Q: The target is a LacI/GalR-like sensor domain-containing transcriptional regulator from Rhodobacterales.

Its sequence: MEHGVAALILSPAYGAVDATFDAIARANVPTMQVLRRAVADVARFPFSVPDYRTGSRLATDHLLASGARRIAFLGGLEGREVTEARMSGYLAALSVAGMPPLHLPGRPTRAFGREAALRLAADHPEVDAVLCFNDLVALGLLSGCAQTGRRLGVDLKVVGFDDIEDCAQVWPGLTSVRCDVAGFGRGVAETVLRWLETGTKPPPETVTPVDLVIRASSEGQPHDP

The starting minibinder: MKEPPVIIKPLPDGSILIIVRKVPISDELKKQLIKLAVEVINKYIARGKLKKLNGNIVIVEEE

Co-folded model of the target and the binder:
């Protein structure tokens, strides 16, 4: 039987509901939320996340510099804070460029990515580049584009998000925003330990740096041996 | 039967809770917390699933 809790780290599910957090609030211990802010009270439940705004800005600026003329954002449910965060740099970059945004919302899954490839071909043939909510959407898009005859990096430039291991292992290699998951996870653990050991409460919000790992999906030439 | 100082609890809505038990902070607790935080965050991003085996939390294949 568990007799006591010293601290909690909460990784909220995509679409998590508030009722889950009432029990956590009642525990009244040092508690961090990571990756998504599920609870607005960040003074009580400090929030730590990669710099999604800079990540989506870097990705969109890269696509613009590559000559993209119409850039869509694929995935993420409308009205979700995490979707807004991952889109924010994309929206800012397009606003500066005078280019209208296009969001195809949906659950950010491989299945959605496959379906989005079909929808782009049918309904938005002018779209020549996409920024995906995450790499899962981008991997699904790769599969769906095989059906539509569009080649990633050639006919459609694609950037994912997270830089999961598969990004380097697929053809074409997937350009993605790298969030340094190991460094992020270590930093969260060390912050909680410091809080427990010294009483030093972390800032309400912490944002960790990201970068863009450029591969063939956004540079063209996925078949260049 | 010694319980680990850090426990992972999957919640019904798919959220994941890392629980640090109220025990003395040892080097082992610190190492376990760092390891588990990295694993949970990595698995959240990769959309893997957590499963409990023999009283421990392990990562199982993605569906």
């Amino acid at each position: 039987m568990e007799h006591g809790v010293a601290a909690l780290i909460l990784s909220p599910a995509y679409g998590a509901v508030d009722a889950t957090f009432d029990a956590i609030a009642r525990a009244n211990v040092p508690t961090m939320q990571v990756l998504r802010r599920a609870v607005a009270d960040v003074a009580r439940f400090p929030f730590s996340v990669p710099d999604y705004r800079t990540g989506s800005r870097l990705a969109t600026d890269h696509l613009l510099a590559s000559g993209a003329r119409r850039i869509a954002f694929l995935g993420g449910l409308e009205g979700r804070e995490v979707t807004e965060a991952r889109m924010s740099g994309y929206l800012a970059a397009l606003s500066v460029a005078g280019m209208p945004p296009l969001h195809l919302p949906g659950r950010p899954t491989r299945a959605f990515g496959r379906e989005a490839a079909l929808r782009l071909a049918a309904d938005h043939p002018e779209v020549d580049a996409v920024l995906c909510f995450n790499d899962l959407v981008a991997l699904g898009l790769l599969s769906g584009c095989a059906q539509t005859g569009r080649r990633l990096g050639v006919d459609l430039k694609v950037v994912g998000f997270d830089d999961i291991e598969d990004c380097a292992q697929v053809w074409p290699g997937l350009t993605s925003v790298r969030c340094d998951v190991a460094g992020f996870g270590r930093g969260v653990a060390e912050t909680v330990l410091r809080w427990l050991e010294t009483g030093t409460k972390p800032p309400p919000e912490t944002v960790t740096p990201v970068d863009l790992v450029i591969r063939a999906s956004s540079e063209g030439q996925p078949h260049d041996p | 039967m010694k319980e680990p100082p850090v426990i992972i609890k999957p919640l019904p809505d798919g959220s994941i809770l890392i629980i640090v038990r109220k025990v003395p902070i040892s080097d082992e607790l610190k190492k376990q917390l760092i390891k588990l935080a990295v694993e949970v965050i990595n698995k959240y991003i990769a959309r893997g699933k957590l499963k409990k085996l023999n009283g421990n939390i392990v990562i199982v294949e993605e569906e």

How does this design sit on the target?

A: The structures and outcomes here are all computed rather than measured, so they may be mistaken. The binder's second strand pairs with a target strand, making backbone hydrogen bonds from I16, I18 and V20 to target S11, I9, A7 and A6. The binder's helix lays L33, I34, V38 and I41 along a target helix, from V181 to L193. Binder D13 hydrogen-bonds to target T20, and binder K30 forms a salt bridge with target E197.

Q: What does L11Y/L29G do in the first round?

A: It brings a large predicted loss. Binder L11 only grazes target L10 and T20, as L29 does target L193, and the variant cannot be placed reliably. Glycine may destabilize the binder's helix, or tyrosine may fit poorly. The starting design remains the baseline.

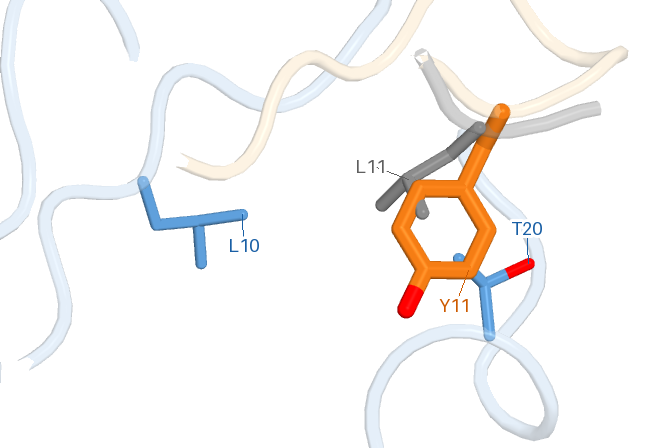
L11Y near target L10 and T20, with the old side chain gray, the new one orange and target residues blue. Each close-up shows one of several predicted models, with close polar atoms joined by dashes; the description keeps to bonds found in a majority of the models.

Q: What about L17I/V20M?

A: The predicted loss is again large. Binder position 17 keeps target L10 but loses L8. M20 retains the strand pairing and reaches target L193 and L196, while binder I25 loses L196. Methionine may crowd this corner, though either change could be responsible.

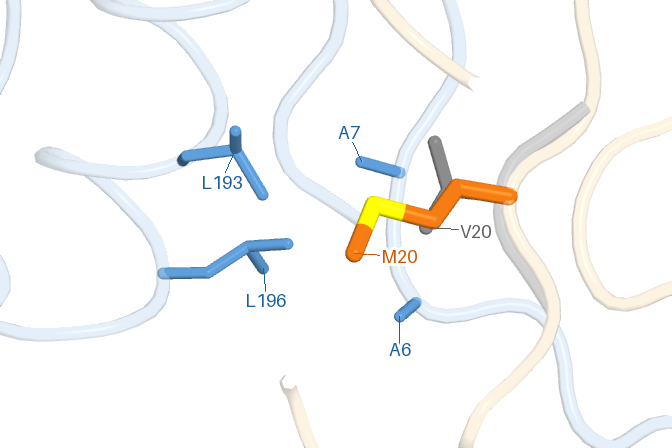
V20M with target A6, A7, L193 and L196.

Q: And D13I?

A: That is a predicted loss. Aspartate rests against target A16 and T20 and hydrogen-bonds to T20, whereas isoleucine merely brushes A13, and the binder shifts. This loop seems to need a polar anchor, which a hydrocarbon side chain cannot supply.

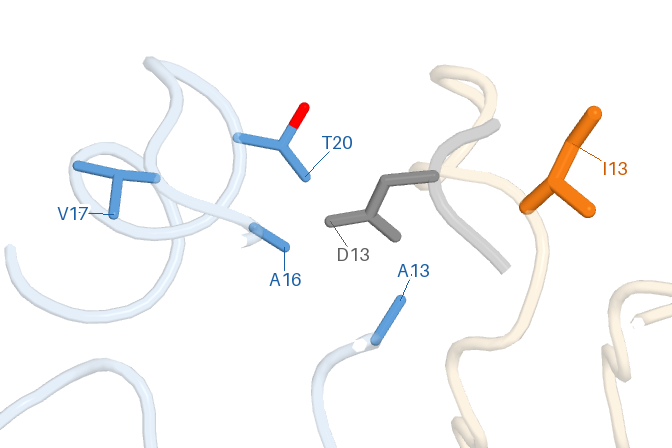
D13I beside target A13, A16, V17 and T20.

Q: How does A37I/Y44F fare?

A: It gives a predicted gain and becomes the baseline. Alanine hardly reaches target G185 and A189, but isoleucine fits against both, plus I9 and V188. F44 gives up tyrosine's hydrogen bond to target R36 and sits more loosely, while binder K30 switches its salt bridge to target E190. Filling the hydrophobic gap between the target's strand and helix is a plausible cause, although neither change is tested alone.

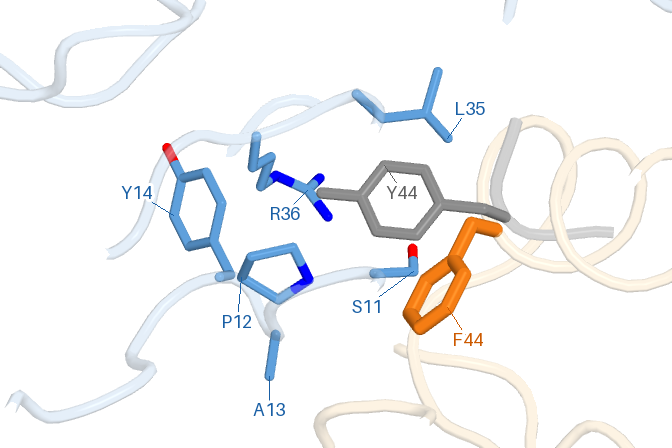
Y44F among target S11, L35 and R36.

Q: What happens with V40M?

A: Another predicted gain follows, and M40 joins the baseline. Valine only skims target S11, while the longer, flexible methionine settles against S11, V34 and L35, probably filling space that valine cannot reach. Binder G14 also gains a backbone hydrogen bond to target R36, and binder I37 now meets target F184.

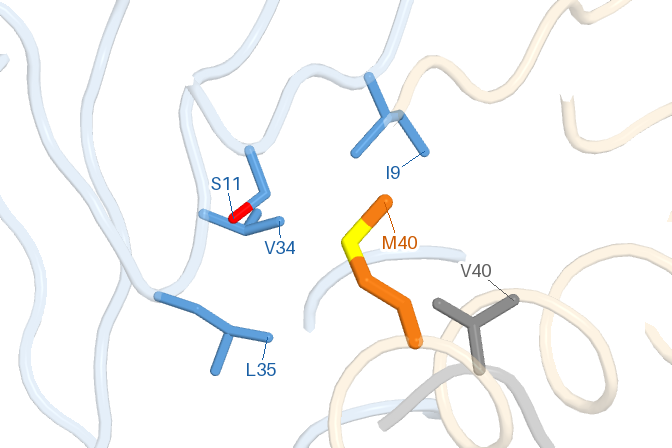
V40M with target S11, V34 and L35.

Q: What comes of V38L?

A: The prediction is essentially unchanged, so V38 stays. Both side chains lean on target V181, and leucine's extra carbon finds no new partner.

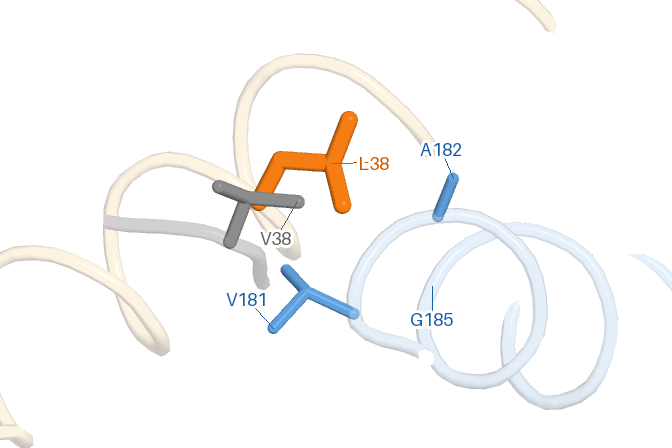
V38L near target V181, A182 and G185.

Q: And S15T?

A: This round is neutral, and S15 is kept. Threonine preserves serine's contact with target P12 and its hydrogen bond to the A13 backbone, as suits another small hydroxyl side chain. It picks up target L10, but binder L17 loses that same contact.

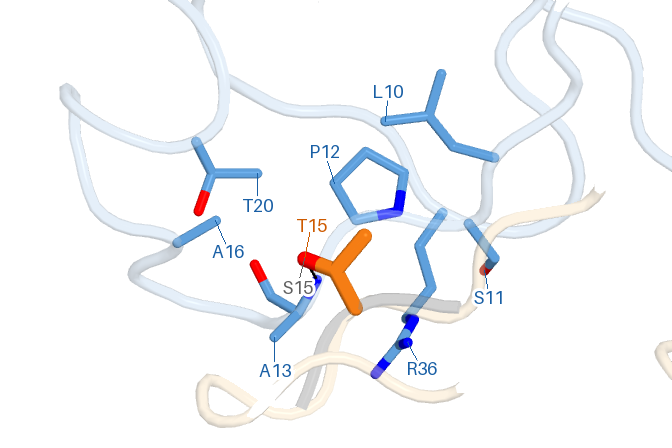
S15T beside target L10, P12 and A13.

Q: What does I45Q do?

A: Neither a gain nor a loss is predicted. Glutamine lies against target D162 as isoleucine does, suggesting that this spot accepts polar and nonpolar side chains alike. The baseline keeps I45.

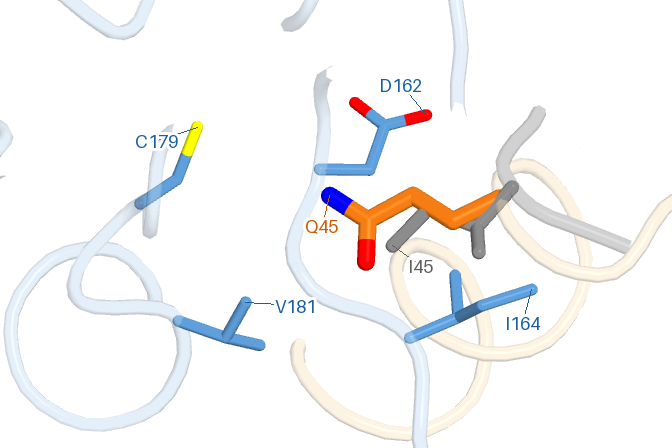
I45Q with target D162, I164 and V181.

Q: How about the combination I45Q/R47N?

A: It also comes out level and is not carried forward. Q45 now hydrogen-bonds to target D162, while position 47 scarcely meets target L136 as either residue. The new bond may only replace bonds to water, or be offset by contacts lost elsewhere, including binder M40 with target V34.

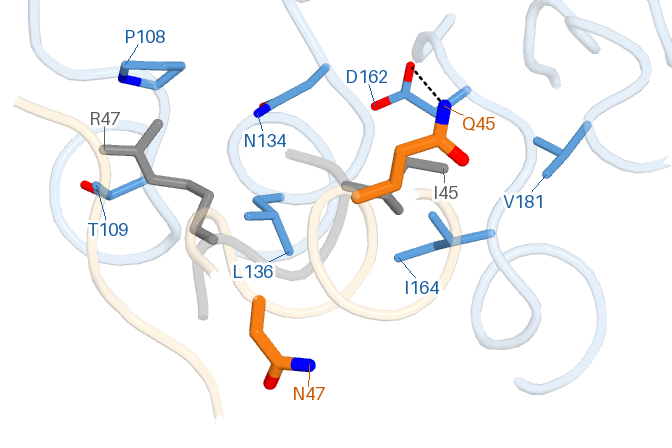
I45Q/R47N among target P108, L136, D162 and I164.

Q: What is the outcome for F44L/I45V?

A: There is little predicted difference, so the baseline holds. F44, which in this baseline sits snugly against target S11, L35 and R36, gives way to a leucine that just brushes S11 and L35. V45 still meets target D162. The contacts do not explain why the looser fit costs so little.

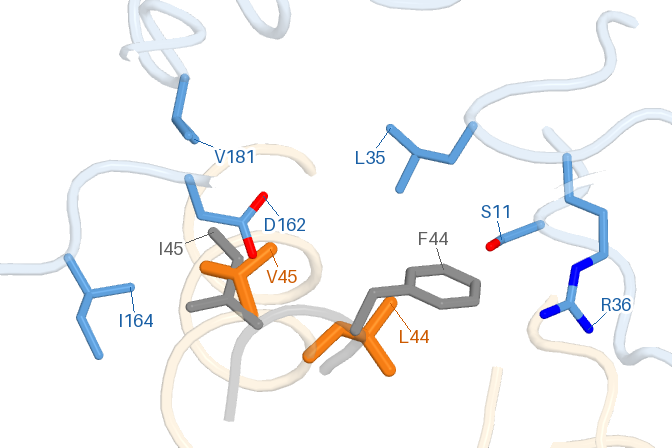
F44L/I45V with target S11, L35, R36 and D162.

Q: And E63Q?

A: The prediction stays about where it is, and E63 remains. This terminal binder residue makes no lasting target contact in either form, so its charge probably matters little to the interface.

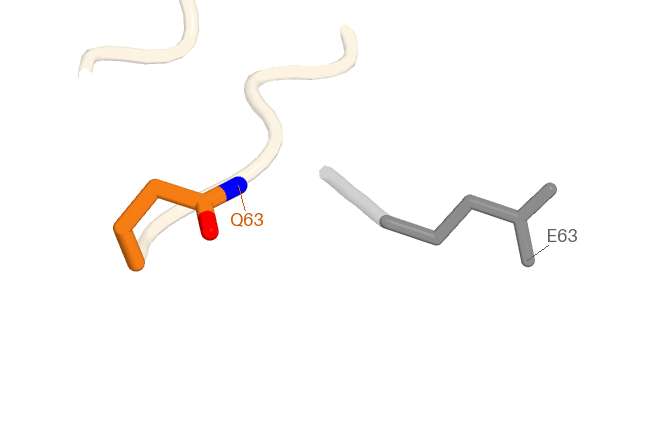
E63Q, with the old binder overlaid on the new pose and no target residue near enough to draw.

Q: How does L17V/A46H turn out?

A: It yields a predicted gain, and both changes enter the baseline. V17 keeps target L8 and releases L10. H46 reaches target I164, where alanine has no stable contact, and binder I41 picks up target P50. Histidine may usefully extend the interface, and valine generally suits strands, but their contributions cannot be separated.

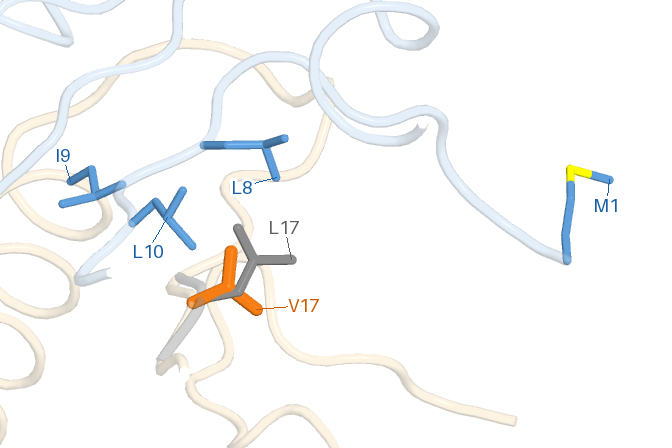
L17V beside target L8, I9 and L10.

Q: What about D13F/L33Y?

A: A large loss is predicted, with no dependable placement of the binder, and the baseline stands. Phenylalanine cannot make D13's side-chain hydrogen bonds, which now reach target T20 and the V17 backbone. Binder L33 nestles among target I9, A189 and L193, where tyrosine may be too bulky and polar. Either change, or both, could do the damage.

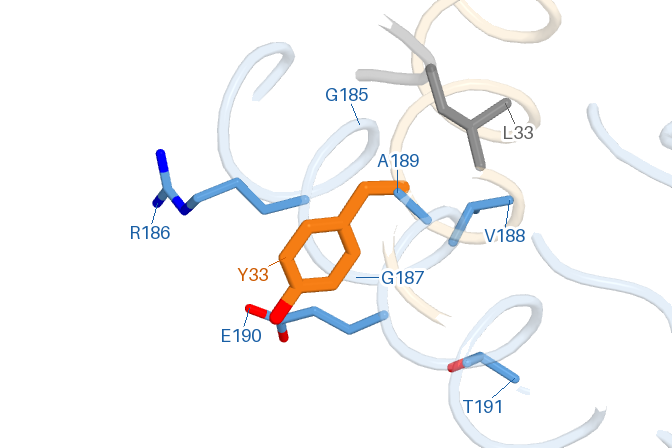
L33Y overlaid on the earlier design's pose, near target V188, A189 and E190.

Q: What follows from I34V/I37D?

A: The result is a predicted loss, so neither is kept. V34 retains target R186 and trades G185 for A189. D37 hydrogen-bonds to the target A189 backbone but loses isoleucine's contacts with I9 and F184, and binder K30's salt bridge returns to target E197. Burying a charge in this hydrophobic patch is the likelier cost, though the pair leaves that unproven.

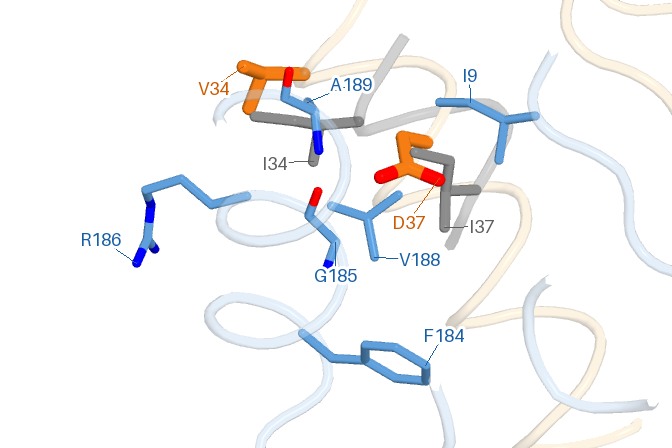
I34V/I37D among target I9, F184, G185, R186 and A189.

Q: And S15T/R47N?

A: This pair ties with the baseline and is set aside. T15 keeps serine's contacts with target P12 and A13. N47 removes a positive charge near target R107 and hydrogen-bonds to the P108 backbone, but gives up arginine's packing against P108 and T109. These effects may cancel.

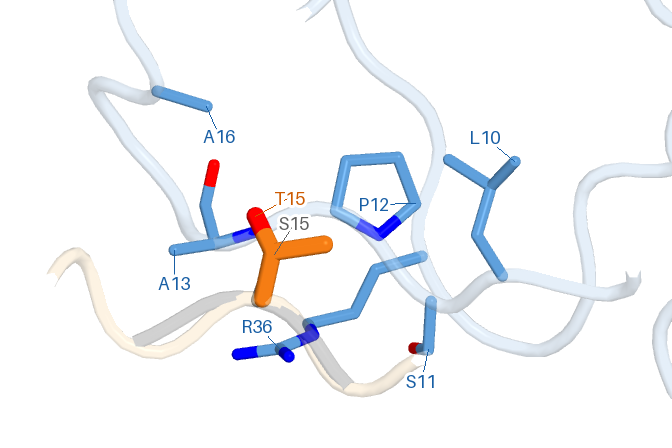
S15T with target P12, A13 and A16.

Q: Which design is best overall?

A: The one carrying L17V/A37I/V40M/Y44F/A46H, a large predicted gain over the start, with a confidently modelled interface.

Its sequence: MKEPPVIIKPLPDGSIVIIVRKVPISDELKKQLIKLIVEMINKFIHRGKLKKLNGNIVIVEEE

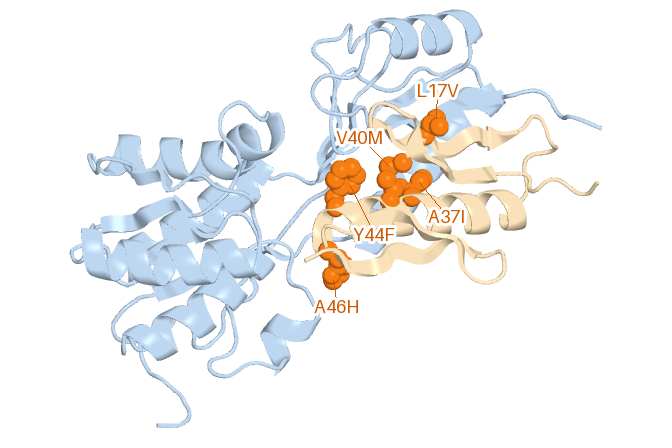
The whole final complex, with the target pale blue, the binder pale orange and side chains that differ from the start as orange spheres.

Q: So what does this target want from a binder?

A: The predictions favor a strand that pairs with the target's through binder positions 16, 18 and 20, beside a helix presenting a hydrophobic face of L33, I34, I37, M40 and I41. Position 37 appears to want a branched nonpolar side chain between target I9 and the helix around V188. Position 40 favors a long, flexible one reaching target V34 and L35, the only gain traced to a single change. In and next to the binder's loop, aspartate at 13 and a small hydroxyl side chain at 15 supply hydrogen bonds. Histidine at 46 may add useful reach, while binder positions 38, 44, 45, 47 and 63 tolerate the alternatives tried.

The predictions argue against a hydrophobic residue at binder position 13. Less certainly, because each comes paired with another change, they also disfavor a charge at 37, more bulk at 11, 20 or 33, and glycine in the helix at 29.